# Side-chain swaps in a nanobody against pyrrolidone-carboxylate peptidase

Target, pyrrolidone-carboxylate peptidase from *Clostridium botulinum*: MKVLITGFDPFGGESINPALEAVKKLPNTISNAEIIKLEIPTVFKKSLEKIEANILAHKPDIVISIGQAGGRFGITPERVAINIDDARIEDNEKNQPIDLKVFEDGENAYFTTLPIKAMVKEMQESGIPSSVSNSAGTFVCNHVMYGVLYMINKKYPNIKGGFIHVPYIPSQVVSKPNMPSMSIEDISKGLELSVKAAVENNTDIKTAQGEIC

Starting nanobody (VHH): QVQLQESGGGLVQAGGSLRLSCTTSGFTFNTGTASWFRQAPGEEREFVGAIDWLDGKTDYADSVKGRFTISRDNAKNTFYLQMNSLKTEDTAVYYCAKLKLNLLFKSEAEYDYWGQGTQVTVSS

Here is the predicted structure of the unmutated complex.
């Protein structure tokens, strides 16, 4: 079994991206699955091009994309991606799509095919804060999640895919009072447990992970 | 710089055949999706057909299905539109287009690279 795990390069003036740094710390094998680590550009469309090239080269069974969402208190596997690019800031190549579909012929939304509730359970039982998120935003992270699920739906039906957001690490928030963070060690452990859950669960568990608002 | 250039357009009688070529430069072309669009005077550009370069799967507009065939030649960095049983309604400027993803799209908005167009005129 092969798991392709992606992390974004730094963006928004930051010198690192904790998603990528945490991915780099992962073992090369988790639950007897080979782990293939990939850096992707924080660039609309080019991120998807690089992911597809590596799907074709490596033929993974699972694709998990990792990004940072500052302000979150824990690791958040994403339930849904929506068919919109609406960027408040430029990506790393000065693209700033506003109210554009990711793909014109795509569904309005795609749900993750990862066992995100099993992921959250594994993380919580190991003392790592986690919950299911119901919005991956409308920037490159949502774009990647949507685009990968679109490709799975249209062309790669045997692949399971989804997205996990990680919080800031402490070094990113030393000058930002009241901003939550998580150590890179806990982020990497949480991602390892998430991969373990994805490899060991063909279907997700049934637990309450909804939001009232 | 990526360039696409159409060739092979011209005048042909209804019922005849014509083969268009699209030659590309500045690309490595073992992957992606290639397509043909057309635009008649006063009309919007419309999808004609596409080919997934990797697996050879194709899709066509209903109006040309069974008459037009898209093919590719990796060695020449070229893809083709074979047009048979031409009708006067097929008169248009024909454009080739490409994108790097291996997904068949009908919308022109998805294609990143475009040729300059070649005129096809079908006379009665």
């Amino acid at each position: 079994m092969k798991v392709l795990i992606t992390g974004f390069d730094p963006f928004g003036g930051e010198s690192i991206n904790p998603a990528l740094e945490a991915v780099k710390k992962l073992p090369n094998t988790i639950s007897n699955a080979e782990i293939i680590k990939l850096e992707i550009p924080t660039v609309f469309k080019k991120s998807l091009e690089k992911i597809e090239a590596n799907i074709l080269a490596h033929k993974p069974d699972i694709v998990i994309s990792i990004g940072q969402a500052g302000g979150r208190f824990g690791i958040t596997p994403e339930r849904v991606a929506i068919n919109i690019d609406d960027a408040r800031i430029e990506d790393n190549e000065k693209n700033q799509p506003i109210d554009l579909k990711v793909f014109e012929d795509g569904e309005n939304a795609y749900f993750t095919t990862l066992p995100i509730k099993a992921m959250v359970k594994e993380m919580q039982e190991s003392g790592i804060p986690s919950s299911v998120s119901n919005s991956a935003g409308t920037f490159v992270c949502n774009h990647v999640m949507y685009g990968v699920l679109y490709m799975i739906n249209k062309k790669y039906p045997n692949i399971k895919g989804g997205f996990i957001h990680v919080p800031y690490i402490p070094s990113q928030v030393v000058s930002k009072p009241n901003m939550p963070s998580m150590s890179i060690e806990d982020i990497s452990k949480g991602l390892e447990l998430s991969v373990k859950a994805a490899v060991e669960n063909n279907t997700d568990i049934k637990t309450a992970q909804g939001e009232i608002c | 710089q990526v360039q696409l250039q159409e060739s092979g357009g011209g005048l042909v009688q209804a019922g005849g055949s014509l083969r268009l070529s699209c030659t590309t430069s500045g690309f490595t072309f073992n992957t992606g999706t290639a397509s043909w669009f057309r635009q008649a005077p006063g009309e919007e550009r419309e999808f004609v057909g596409a080919i997934d370069w990797l697996d050879g799967k194709t899709d066509y507009a209903d109006s040309v299905k069974g008459r037009f065939t898209i093919s590719r030649d990796n060695a020449k960095n070229t893809f083709y539109l074979q047009m048979n049983s031409l009708k006067t309604e097929d008169t248009a400027v024909y454009y080739c287009a490409k994108l790097k993803l291996n997904l068949l799209f009908k919308s022109e908005a998805e294609y990143d690279y475009w040729g300059q167009g070649t005129q096809v005129t079908v006379s009665s």

The site on the target combined helix residues L48, E49, E52, L56, Y150, M151 and K154 with loop residues K45, V102, F103, E104, K155 and Y156. Both chains are numbered sequentially, without an antibody numbering scheme.

Every structure and every change in binding described here came from prediction, not experiment. The starting nanobody, which could not be placed reliably on the target, served as the first running best.

## 1. K100R and L103F

The swaps K100R and L103F, both in CDR3, were expected to enhance affinity. The binder now adopted a defined pose, in which R100 formed a salt bridge with target E49 and the new phenylalanine lay against target E52, Y150, M151, K154 and K155. An aromatic ring plausibly suited this patch of tyrosine, methionine and long lysine side chains, although neither swap was tested alone. This design became the running best.

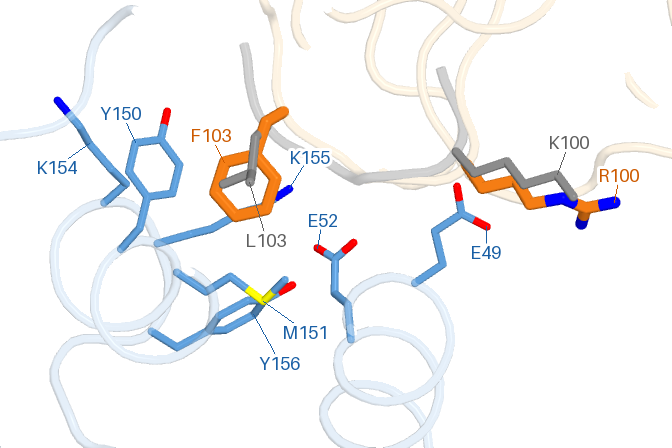
L103F and K100R, with old side chains in gray, new ones in orange and target residues, including E49, Y150, M151 and K155, in blue. Dashes in these pictures mark polar contacts in a single prediction; only those that persist from model to model count as bonds in the text.

## 2. D52E and F103W

With D52E and F103W, predicted affinity fell sharply. Binder D52, in CDR2, had formed a salt bridge with target K155, part of the patch occupied by binder F103. Afterward no reliable pose remained. Enlarging both side chains may have crowded this corner, and neither swap was kept.

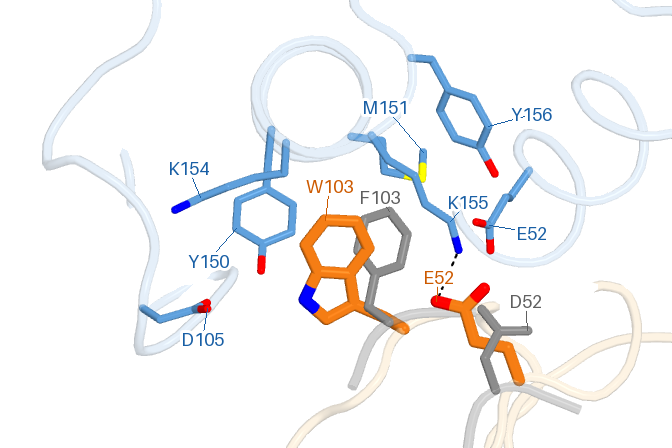
F103W and D52E, shown with target E52, Y150, M151, K154 and K155.

## 3. F105W and Y111H

The calculation strongly disfavored F105W with Y111H. Binder F105 had rested against target F103 and Y150, whereas binder Y111 had only grazed target K45. The new design could not be placed with confidence and was dropped. Tryptophan may have been too bulky, but the histidine could also have contributed.

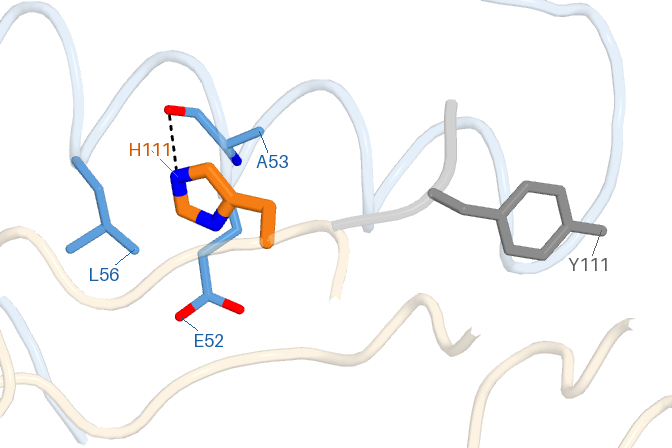
Y111H, with the old binder laid onto the new pose, shown with target E52, A53 and L56.

## 4. N102K

On its own, N102K was predicted to be severely damaging. Binder N102 had hydrogen-bonded through its backbone to target E52 and K155, while its side chain lay against that glutamate and added another hydrogen bond. Lysine left no credible pose despite its complementary charge, which suggested that a compact polar group fitted better here. Asparagine stayed.

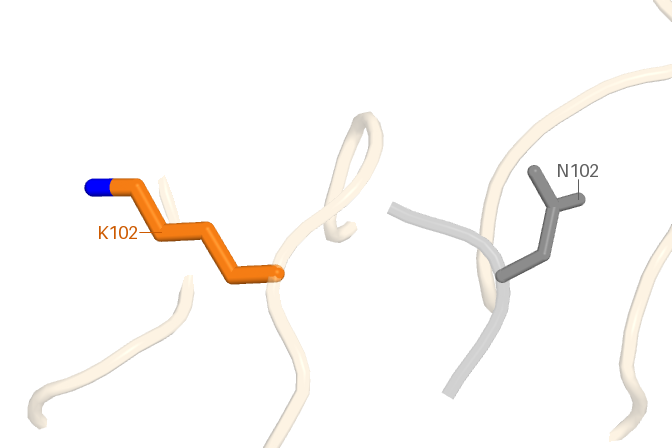
N102K, with the old binder laid onto the new pose and no target residue close enough to be drawn.

## 5. D52S and F103I

Together, D52S and F103I were expected to reduce affinity greatly. The binder again lacked a dependable pose. Serine had no charge to sustain the salt bridge with target K155, and isoleucine offered no flat ring to the patch around target Y150. Either loss could have been responsible, and the running best was unchanged.

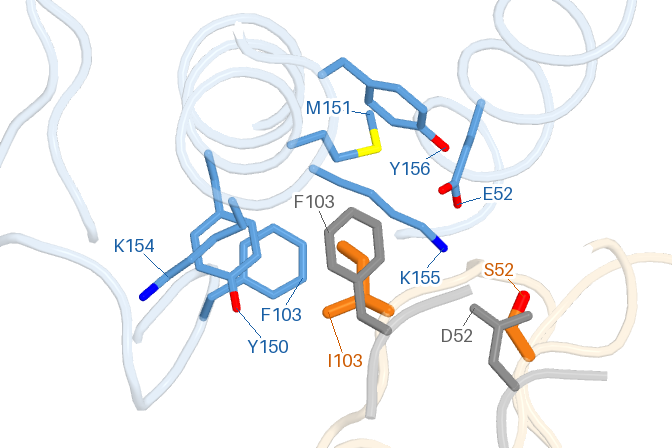
F103I and D52S, shown with target E52, Y150, M151, K154 and K155.

## 6. R100N

Predicted affinity rose with R100N. Asparagine remained against target E49 but gave up the salt bridge that arginine had made, so the contacts did not explain the gain. In general, an exposed ion pair may barely repay the cost of shedding water and ordering a long side chain. N100 was carried forward in the new running best.

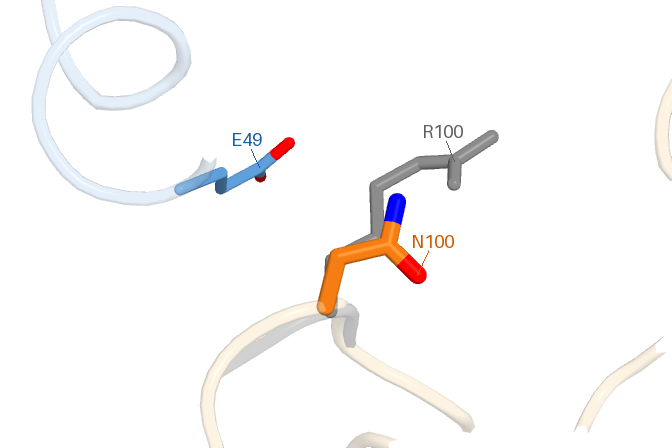
R100N, shown with target E49.

## 7. N100K and E110D

The pair N100K and E110D was heavily disfavored by the calculation. Lysine still touched target E49. Binder D110 kept the backbone hydrogen bond to target K45, but lost the glutamate's packing against target F103 and its hydrogen bond to the backbone of target E104. Elsewhere, binder F103 and S107 parted from target E52 and E104, respectively, while binder L101 reached target L48. Aspartate may simply have been too short, though its effect was not isolated. Both swaps were discarded.

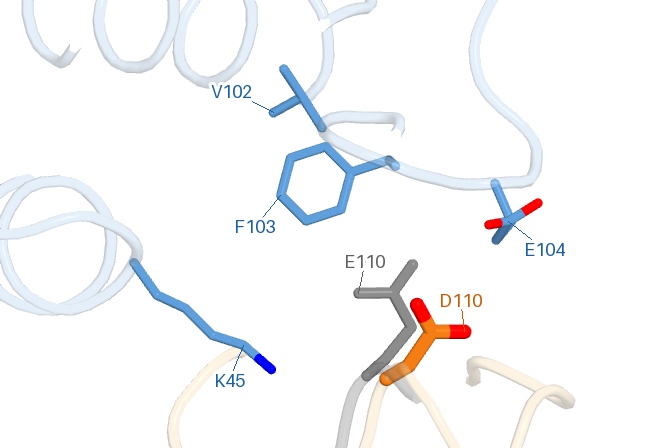
E110D, shown with target K45, V102, F103 and E104.

## 8. L99V and K106R

Combining L99V with K106R was predicted to be advantageous. Neither original residue had made a lasting target contact. Valine now brushed target K45, arginine still had no steady partner, and binder L101 gained contact with target L48. A subtle adjustment of CDR3 was one possible cause, but neither swap could be credited alone. Both entered the running best.

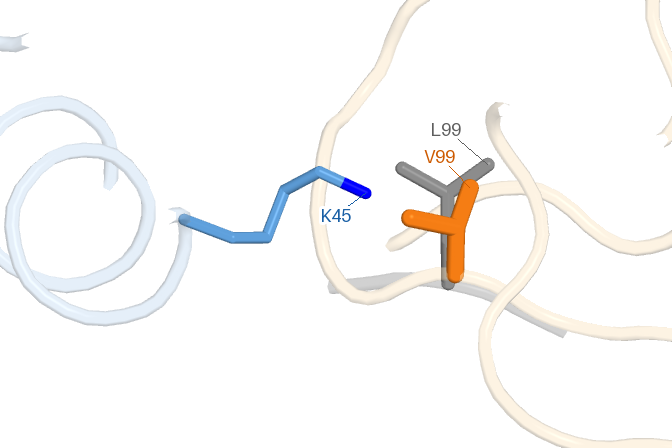
L99V, shown with target K45.

## 9. V99D and S107H

Predicted affinity hardly moved with V99D and S107H. Binder D99 formed a salt bridge with target K45 but also sat near the like charge of target E49, so attraction and repulsion may have cancelled. Histidine lay against target E104, as serine had. Binder N100 gained a hydrogen bond to target E49, while binder L101 left target L48. The running best was retained.

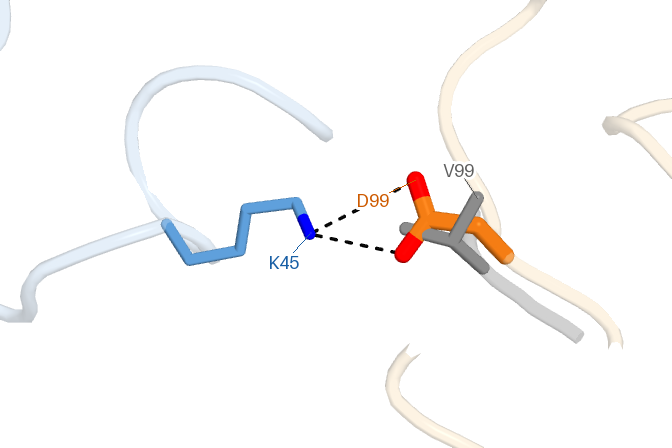
V99D, shown with target K45.

## 10. V99F and E110I

The design carrying V99F and E110I suffered a steep fall in predicted affinity. Phenylalanine made fuller contact with target K45. Isoleucine preserved the backbone bond to that lysine and the packing against target F103, but lost the hydrogen bond to the backbone of target E104.

Binder L101, F105 and S107 also lost contact with target K45, Y150 and E104, respectively. New polar links, from binder D55 to target K155 and binder N100 to target E49, evidently did not compensate. As in design 7, removing binder E110 may have loosened the loop, and the swaps were dropped.

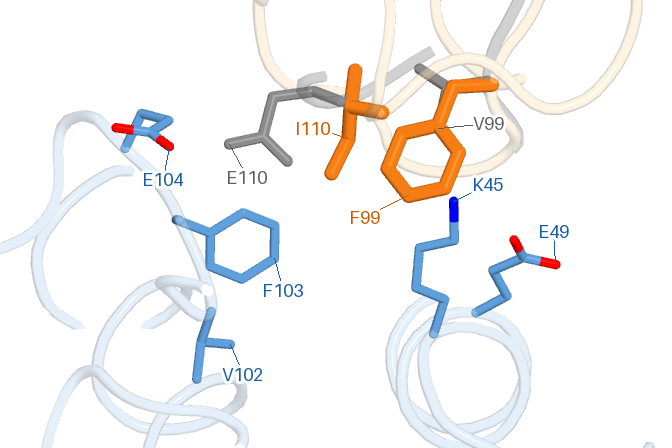
E110I and V99F, shown with target K45, E49, V102, F103 and E104.

## 11. N100R

The swap N100R was predicted to be tolerated, with no clear gain. Arginine touched target E49, this time without a salt bridge. Binder L101 lost contact with target K45 and L48, while binder D112 settled against that lysine. The preference for asparagine in design 6 therefore seemed to depend on the surrounding sequence. N100 remained in the running best.

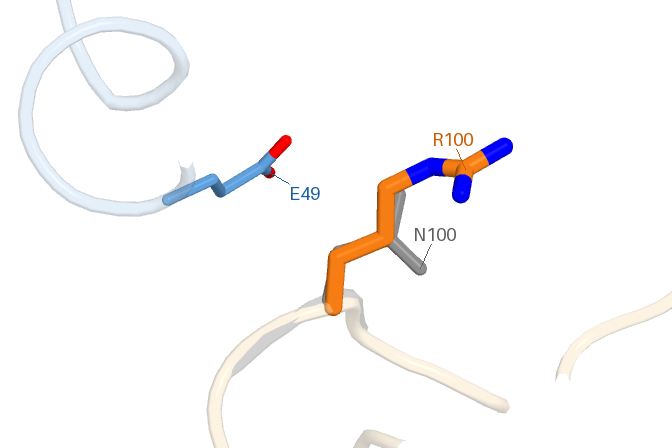
N100R, shown with target E49.

## 12. A109K

A109K left predicted affinity about the same. Lysine lay against target E104, which alanine had only skimmed, but formed no salt bridge. Binder L101 again left target K45 and L48, and binder D112 gained packing on that lysine. Bringing opposite charges together was apparently not enough, and the swap was not adopted.

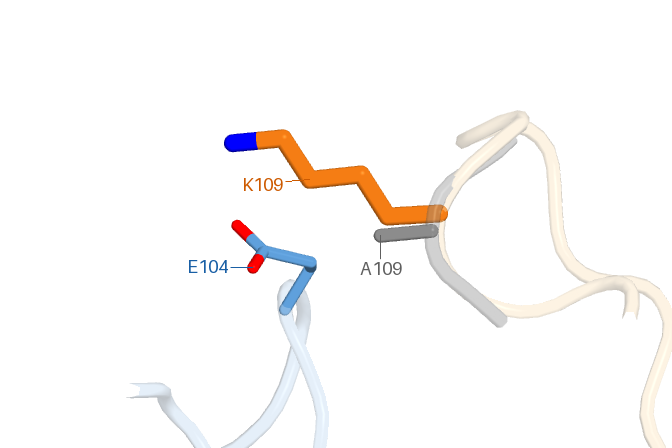
A109K, shown with target E104.

## 13. N102S and F103L

N102S with F103L was expected to reduce affinity. Serine kept the backbone hydrogen bonds to target E52 and K155 but lost asparagine's side-chain interactions. Leucine still met target Y150 and K155, but no longer E52, M151 or K154. Binder T31 reached target L56, and binder D112 replaced L101 against target K45. The smaller side chains probably filled the site less completely, and neither was kept.

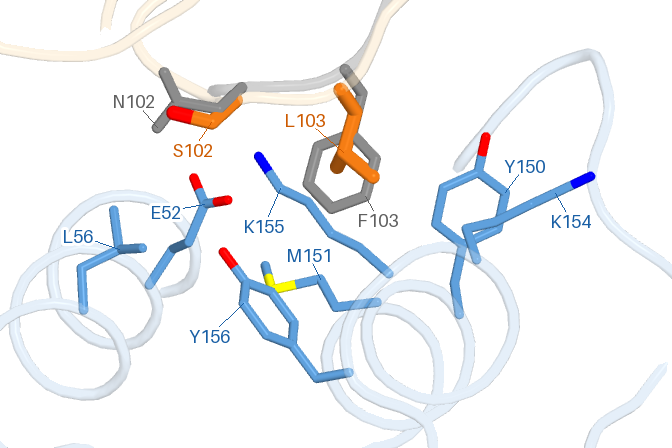
F103L and N102S, shown with target E52, Y150, M151, K154 and K155.

## 14. L101Y and N102S

Predicted affinity fell far below that of the running best with L101Y and N102S. Binder L101 had nestled among target K45, L48, E49, E52 and F103, and now no trustworthy pose emerged. Because S102 had allowed a pose in design 13, the bulky tyrosine was the likelier cause, though this was not proven. The design was set aside.

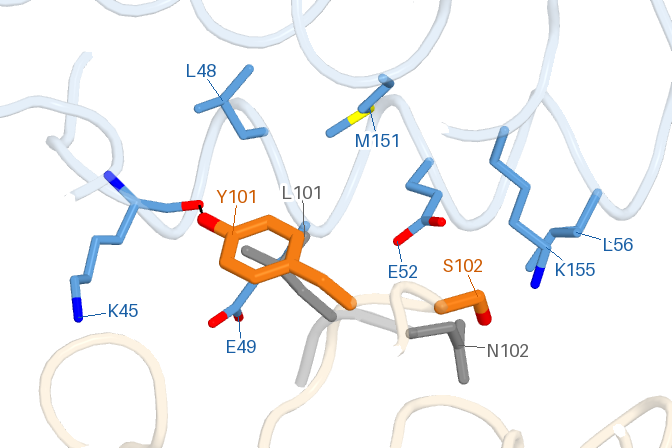
L101Y and N102S, shown with target K45, L48, E49, E52 and K155.

## 15. L101N and E110W

The calculation neither favored nor disfavored L101N with E110W. The binder, however, took a different pose. Its N101 made no lasting contact, while W110 hydrogen-bonded to target E52 and Y156 and covered the patch around target Y150, M151, K154 and K155, previously occupied by binder F103. This hinted again that the patch suited an aromatic ring, but did not show that either swap was harmless in the earlier pose. The running best stood.

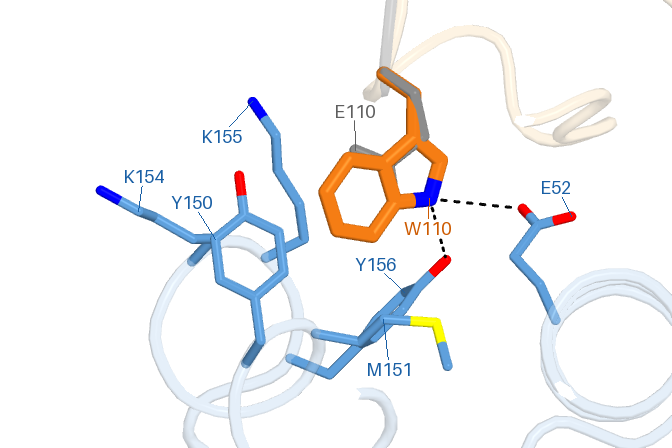
E110W, with the old binder laid onto the new pose, shown with target E52, Y150, M151, K154, K155 and Y156.

## The final design and what the target wants

Design 8 was the best overall: QVQLQESGGGLVQAGGSLRLSCTTSGFTFNTGTASWFRQAPGEEREFVGAIDWLDGKTDYADSVKGRFTISRDNAKNTFYLQMNSLKTEDTAVYYCAKVNLNFLFRSEAEYDYWGQGTQVTVSS

It differed from the start by L99V, K100N, L103F and K106R. The calculation favored it by a wide margin over the starting nanobody, although confidence in its interface was only moderate.

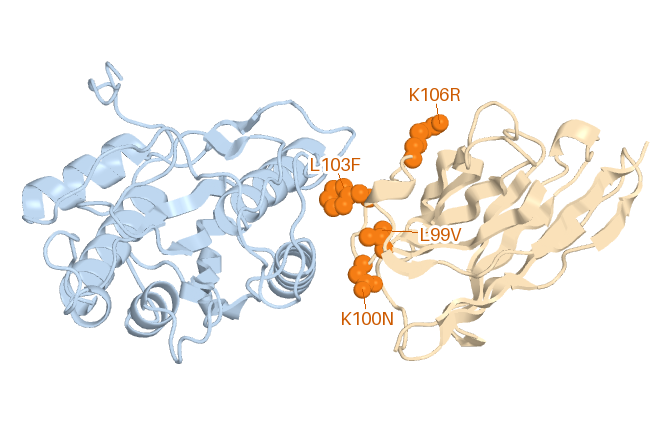
The whole final complex, with the target in pale blue, the binder in pale orange and side chains that differ from the start as orange spheres.

The predictions favored an interface carried by CDR3. At its center were a leucine at binder position 101 beside target L48 and E49, a compact hydrogen-bonding asparagine at 102 facing target E52, and a phenylalanine at 103 on the patch around target Y150 and M151. Binder F105 added aromatic packing, and binder E110 had the reach and polarity to bond to the backbone of target E104. Binder D52 and D112 paired with target K155 and K45, respectively, and binder L54 met target L56, although D112 and L54 were never varied.

Binder positions 99, 100, 107 and 109 accepted some variation, but added charge there brought no dependable predicted gain. In this pose, the predictions argued against lysine at binder position 102 and, less directly because the swaps came in pairs, against larger rings at 101, 103 or 105, aliphatic residues at 103, and replacing D52 or E110.